The target is the molybdate transport system regulatory protein from Bullifex porci.

Target sequence: MRLSVKLTIENEKAFFGPGTYTLLKYVEEKGSLLTAAESMGLSYSKARKMIKNYKEQTGHDAIISQAGGIGGGSARITEHAKIFMNKYDILLDRTQELIQKNFKELYEEV

Starting minibinder sequence: SSEEEEEEELAELLEDIPDLMDEFRARFAKVGSPEDKEKLKKKLLKQLRDLVRDYLNSNEDFDDDNADDDDDDDQ

Structure prediction before any mutation:
Amino acid sequence: MRLSVKLTIENEKAFFGPGTYTLLKYVEEKGSLLTAAESMGLSYSKARKMIKNYKEQTGHDAIISQAGGIGGGSARITEHAKIFMNKYDILLDRTQELIQKNFKELYEEV
Amino acid sequence: SSEEEEEEELAELLEDIPDLMDEFRARFAKVGSPEDKEKLKKKLLKQLRDLVRDYLNSNEDFDDDNADDDDDDDQ
């Protein structure tokens, strides 16, 4: 038996959790929002809505897109998004030991 | 209001379509065979359909807040 923990950050609505984190990691790695969405099994439409929701809830863009010519456009994540993702990692890391310890005490009688 | 939300959604759709075309332009530049081009056209048409369908349904719930599976069909 294992505990899986999902952290979701909200303002008026939830806007940053494992899904958005993973999408932005793929954008950083692939340079393309479409390819990032495909890597997660998301439609392009849903990936666009995730990016827009991040901007609505934080006031900052998550990605910067560059229109391209024959070679096509590219996308990068913003410095704001990089910092936000790093803080998310730190938050999860700091809370993980305590949450897992409590899970073992409540559900594993050893 | 509802009218302002619809106008914002249309504006977003009108921005999203050119960006999607830009993404596919890069892919079309890399394929050479007619068969691969046809497969790529089908993918493009599917993503366009998804954009328009999501706009028409005004359903932008993305945070999976739950799973309102009862709203899906019985597929």

Every structure and every effect on binding described here is a computational prediction, not a measurement.

The first variant changes Glu12 to Asp in the binder's first helix, and is predicted to bind on par with the starting design. Glu12 rests against the target's Lys52, close to the like charge of its Glu56. The shorter Asp forms a salt bridge with Lys52 as the pose shifts, but this brings no clear benefit. The starting sequence remains the working design.

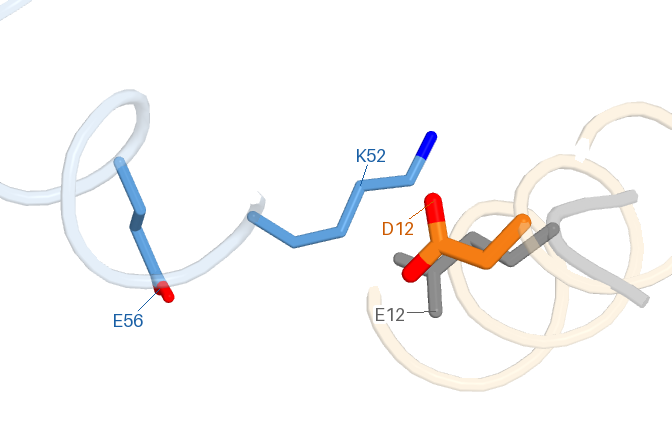
Glu12 to Asp beside the target's Lys52 and Glu56, with the old side chain in gray, the new one in orange and target residues in blue. Each close-up shows one of several predicted models, with close polar atoms joined by dashes; the discussion ignores those that don't recur across predictions.

After Gln47 to Glu, Asp73 to Glu and Gln75 to Val, predicted affinity is higher. In the second helix, Glu47 keeps Gln's contact with the target's Leu34 and its hydrogen bond to the backbone of Tyr44, and now packs against Tyr44 too. It lies near the target's negative Glu38, but the binder's Lys43 also reaches that residue in the shifted pose. Positions 73 and 75, in the binder's tail, make no lasting contact. The credit cannot be divided, and all three mutations enter the working design.

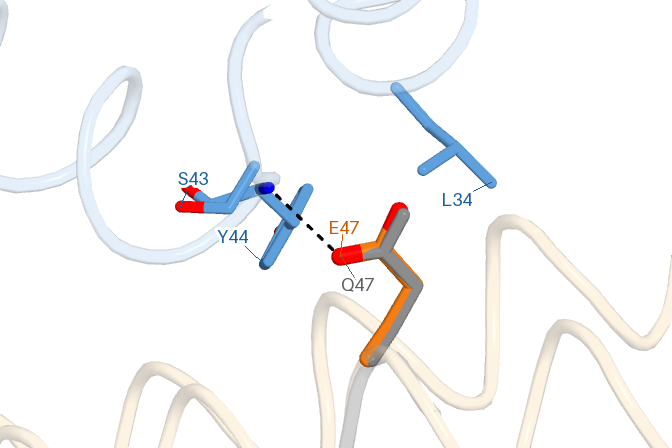
Gln47 to Glu with the target's Leu34, Ser43 and Tyr44.

Predicted affinity following Leu20 to Asp, Glu23 to Gln, Ala29 to Arg and Asp64 to Glu turns out far lower, with no reliable pose. Leu20 had packed against the target's Tyr44, while Glu23 hydrogen-bonded to its Ser32 and the backbone of Leu33 and Leu34. Ala29 only grazed the target, and Asp64 had no steady contact. Putting a charge against an aromatic ring and neutralizing a good hydrogen-bond acceptor are both plausible causes. The variant is dropped.

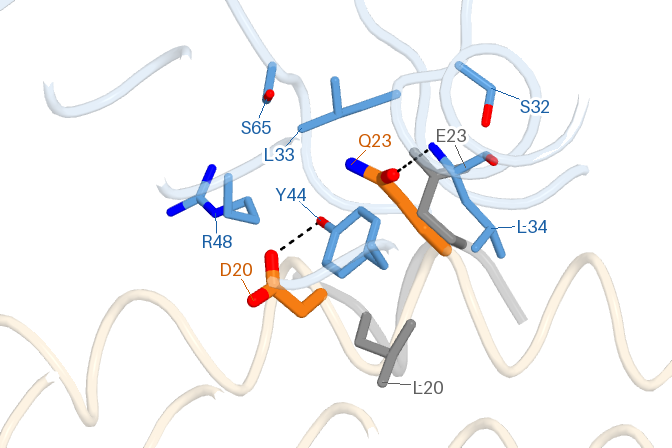
Glu23 to Gln and Leu20 to Asp with the target's Ser32, Leu33, Leu34, Tyr44, Arg48 and Ser65.

Glu15 to Asn, Arg27 to Ile and Glu73 to Ala seem to hurt binding badly, and the model cannot place the binder with confidence. Arg27 is the likeliest loss, since the other two had little or no contact. It lay against the target's Leu34, hydrogen-bonded to Thr35 and formed a salt bridge with Glu38. Ile can offer only the nonpolar part of that. None of these is kept.

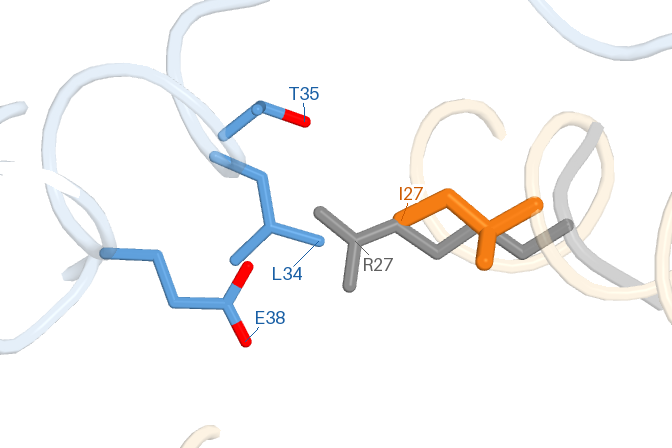
Arg27 to Ile with the target's Leu34, Thr35 and Glu38.

What Leu20 to Ala, Arg25 to His, Leu51 to Tyr and Asp64 to Gln do to predicted binding is reduce it sharply, leaving no trustworthy pose. Both leucines had packed on the target's Tyr44, with Leu51 also touching Ser45, while Arg25 and Asp64 were peripheral. Shrinking one leucine and enlarging the other may spoil the fit around that ring. The working design stands.

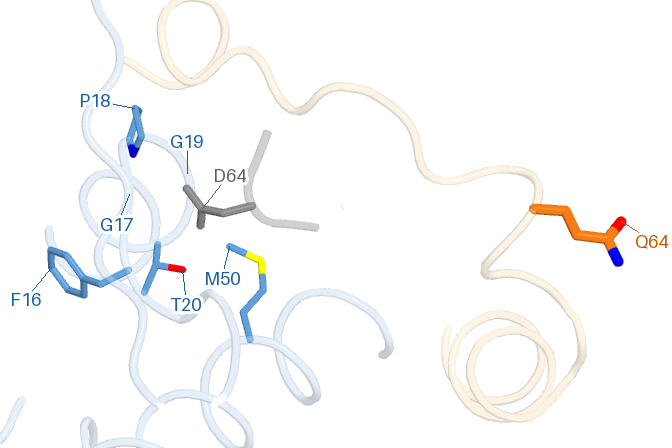
Asp64 to Gln, laid onto the earlier pose, near the target's Phe16, Gly17, Pro18, Gly19, Thr20 and Met50.

The predicted effect of Glu12 to Asp, Asp16 to Glu, Leu51 to Ile and Asp65 to Tyr is negative. Asp12 pairs with the target's Lys52, but Glu16 loses the salt bridges Asp16 made with Arg48 and Lys52, and simply packs on Tyr44, Ser45 and Arg48. Ile51 gives up Tyr44 and only brushes Ser45, and Tyr65 hardly reaches the target. The binder's Glu23 also loses some of its hold as the pose moves. Conservative swaps can apparently still upset the geometry, and these are discarded.

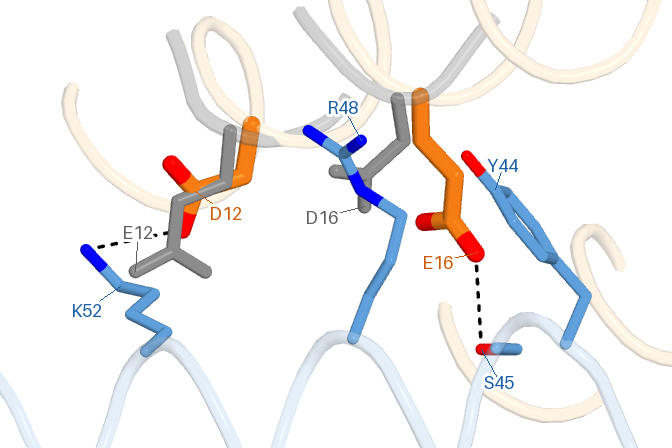
Asp16 to Glu and Glu12 to Asp with the target's Tyr44, Ser45, Arg48 and Lys52.

With Glu60 to Ala, Phe62 to Val, Asp64 to Ala and Ala67 to Asp, the binder is likely on par with the working design in predicted strength. The pose shifts, but none of these tail positions holds onto the target before or after, which probably explains the indifference. They are not carried forward.

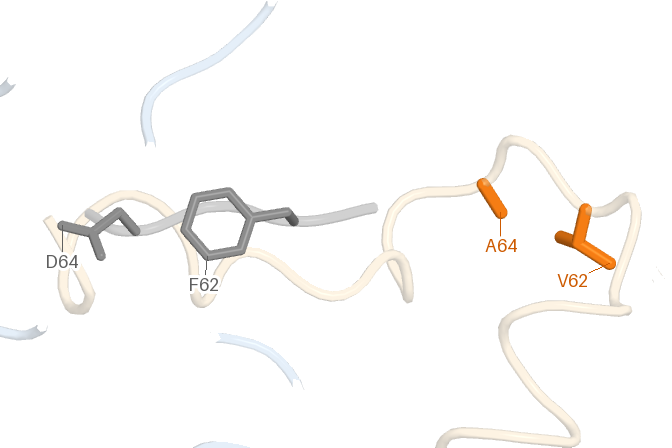
Asp64 to Ala and Phe62 to Val, with the old binder laid onto the new pose and no target residue close enough to draw.

After Asp19 to Leu, the computed affinity is higher. This first-helix position trades a salt bridge with the target's Arg48 for glancing contacts with Tyr44, Arg48 and Ser65, which hardly explain a gain. However, the pose shifts and the binder's Glu15 takes up a salt bridge with Arg48. With Asp16 there too, a third acid may have been surplus. Leu19 joins the working design.

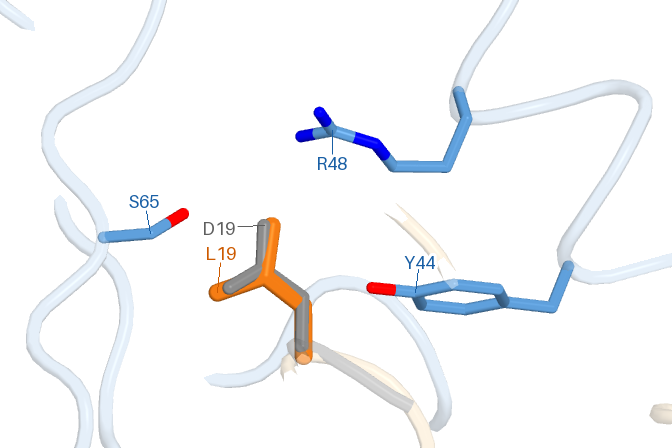
Asp19 to Leu with the target's Tyr44, Arg48 and Ser65.

Modelled affinity following Asp16 to Tyr, Phe24 to Tyr, Asp68 to Val and Asp70 to Gln turns out lower. Tyr16 still leans on the target's Arg48 but cannot form salt bridges with it or Lys52, and the binder's Glu15 loses its own bridge in the altered pose. Tyr24 touches the target's Leu34 as Phe did, and the tail mutations add almost nothing. The lost charge pairing is the most likely cause, and the variant is set aside.

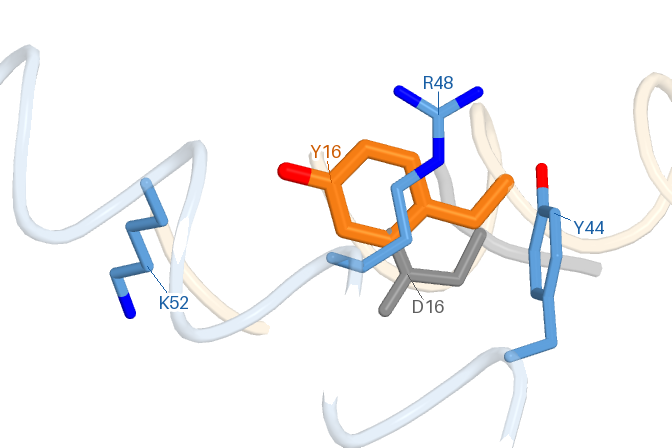
Asp16 to Tyr with the target's Tyr44, Arg48 and Lys52.

Glu23 to Arg, Asp50 to Thr, Asp69 to Val and Asp72 to Glu appear to damage binding severely, with no dependable pose predicted. Asp50 had rested on the target's Ser43, and the two tail residues had no steady partner. Suspicion falls mainly on position 23: backbone NH groups like those of the target's Leu33 and Leu34 need an acceptor, and Arg is a bulky donor. Nothing is kept.

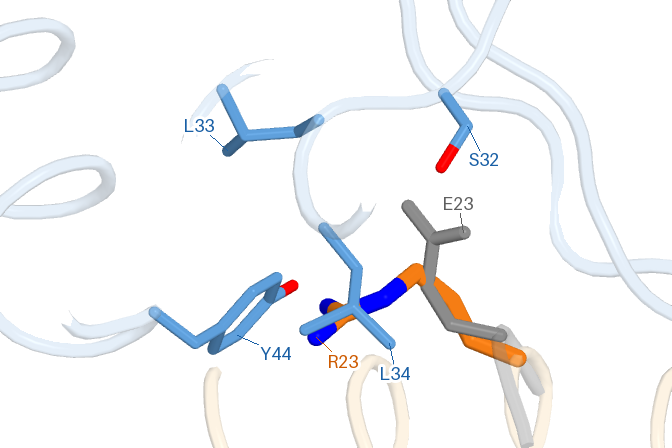
Glu23 to Arg, laid onto the earlier pose, with the target's Ser32, Leu33, Leu34 and Tyr44.

Glu12 to Asp, tried on the current working design, does essentially nothing to predicted binding. Glu12 already forms a salt bridge with the target's Lys52 here, and Asp keeps it while adding a backbone hydrogen bond. Either acid seems to serve, so Glu stays.

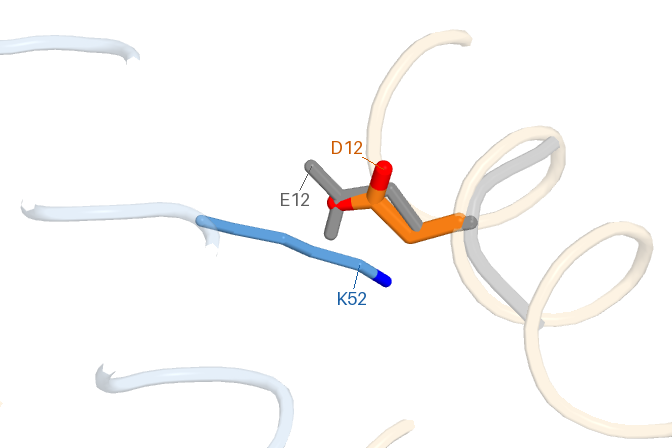
Glu12 to Asp with the target's Lys52.

The predicted effect of Glu12 to Asp, Glu47 to Gln, Phe62 to Val and Asp69 to Gly is neutral. Asp12 holds the target's Lys52, and Gln47 retains the Leu34 contact and the hydrogen bond to Tyr44's backbone. The tail mutations make little or no contact. Removing a negative charge near the target's Glu38 might help, but the binder's Lys43 loses its salt bridge to that residue, so the two may cancel. The working design is unchanged.

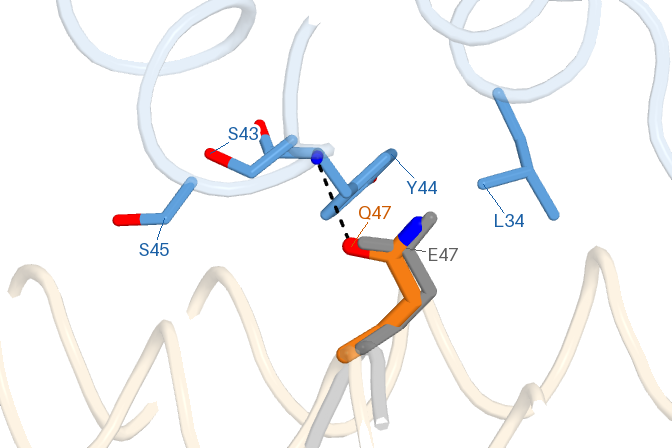
Glu47 to Gln with the target's Leu34, Ser43, Tyr44 and Ser45.

Glu8 to Gln, Phe24 to Met, Asp63 to Glu and Asp74 to Tyr give a likely stronger binder in the model. Positions 8 and 63 stay clear of the target, and Met24 takes over Phe's contact with its Leu34. Asp74 had only skimmed the target's Ala14, whereas Tyr74 packs against Leu42, Met50 and Lys46, whose largely nonpolar side chains suit a ring. In the new pose the binder's Asp71 pairs with Lys46, and its Val75 touches the target's Thr8. Anchoring the tail is a plausible source of the gain, though no variant isolates it. All four mutations enter the working design.

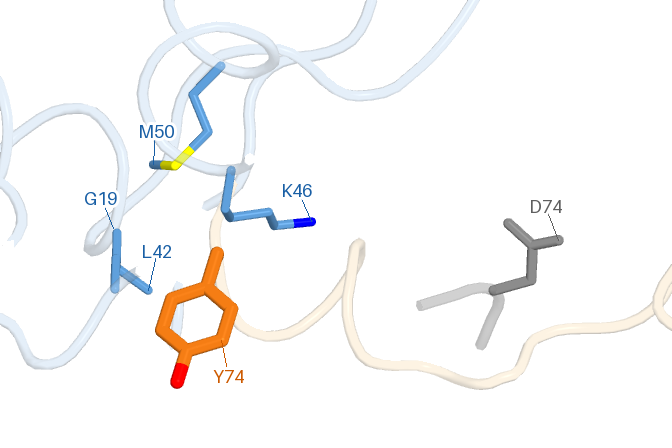
Asp74 to Tyr, with the old binder laid onto the new pose, beside the target's Gly19, Leu42, Lys46 and Met50.

After Asp16 to Arg, Tyr74 to Thr and Val75 to Leu, expected affinity is far lower and no credible pose remains. Arg16 brings positive charge to where Asp paired with the target's Arg48 and Lys52, and Thr74 removes the newly seated ring. Val75 had nestled against the target's Thr8, Ala14, Phe15 and Phe16, with backbone hydrogen bonds to Gly17 and Gly19, where Leu may fit less well. Any of these could contribute, and all are dropped.

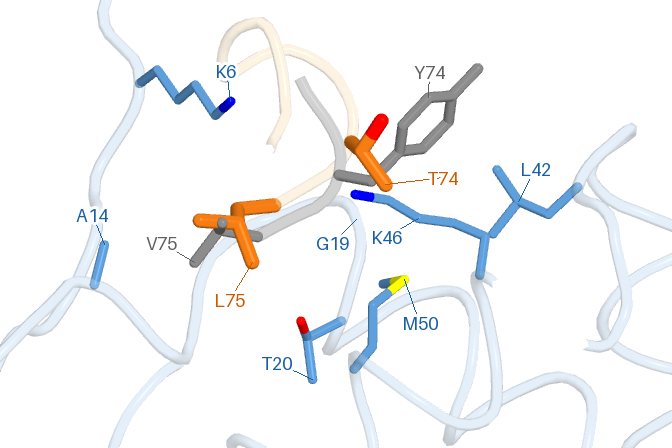
Val75 to Leu and Tyr74 to Thr with the target's Lys6, Ala14, Gly19, Thr20, Leu42, Lys46 and Met50.

Predicted affinity following Glu12 to Asp on this working design turns out unchanged. Asp keeps the salt bridge with the target's Lys52, adds a backbone hydrogen bond and avoids Glu56. The binder's Glu15 also reaches Lys52, while its Val75 slips off the target's Thr8. These rearrangements seem to net out, and Glu12 stays.

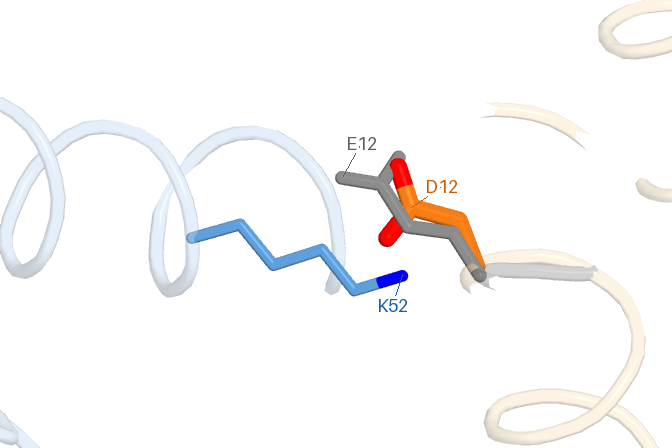
Glu12 to Asp with the target's Lys52.

Ser58 to Asp, in the second helix, looks neutral for predicted binding. Ser had no steady contact, and Asp gains a salt bridge with the target's Lys49. The binder's Asp54 already pairs with that lysine, so a second partner may add little. The mutation is not adopted.

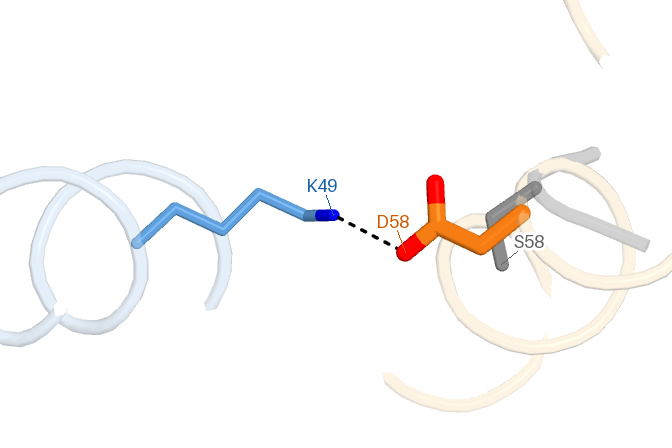
Ser58 to Asp with the target's Lys49.

The best design overall carries Glu8 to Gln, Asp19 to Leu, Phe24 to Met, Gln47 to Glu, Asp63 to Glu, Asp73 to Glu, Asp74 to Tyr and Gln75 to Val. It is predicted to bind far better than the start, with a confidently modelled interface.

Final sequence: SSEEEEEQELAELLEDIPLLMDEMRARFAKVGSPEDKEKLKKKLLKELRDLVRDYLNSNEDFEDDNADDDDDEYV

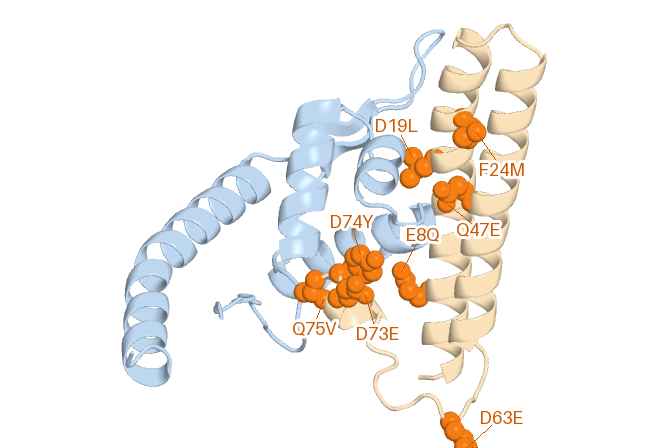
The final complex, with the target in pale blue, the binder in pale orange and side chains that differ from the start as orange spheres.

The predictions favor a binder that covers the target's Leu34 and Tyr44 with nonpolar side chains: Leu20, Leu51 and a residue such as Met at 24. Around this patch they favor an acceptor, Glu23, for the target's Ser32 and neighboring backbone, and Arg27 and Lys43 for its Glu38. Position 47 hydrogen-bonds to the target's Tyr44 backbone as either Glu or Gln.

The target's Arg48, Lys49 and Lys52 are met by binder acids at 12, 15, 16 and 54. More acid is not automatically better, since Leu outperforms Asp at 19 and Asp adds nothing at 58. In the tail, the favored design seats an aromatic Tyr74 and a compact Val75, with Asp71 pairing to the target's Lys46.

The changes to avoid are replacing the binder's Asp16, Leu20, Glu23, Arg27 or Leu51, and disturbing Tyr74 and Val75 once they are seated. Each was altered only alongside other mutations, so these warnings are inferences, but every such variant is predicted to bind less well.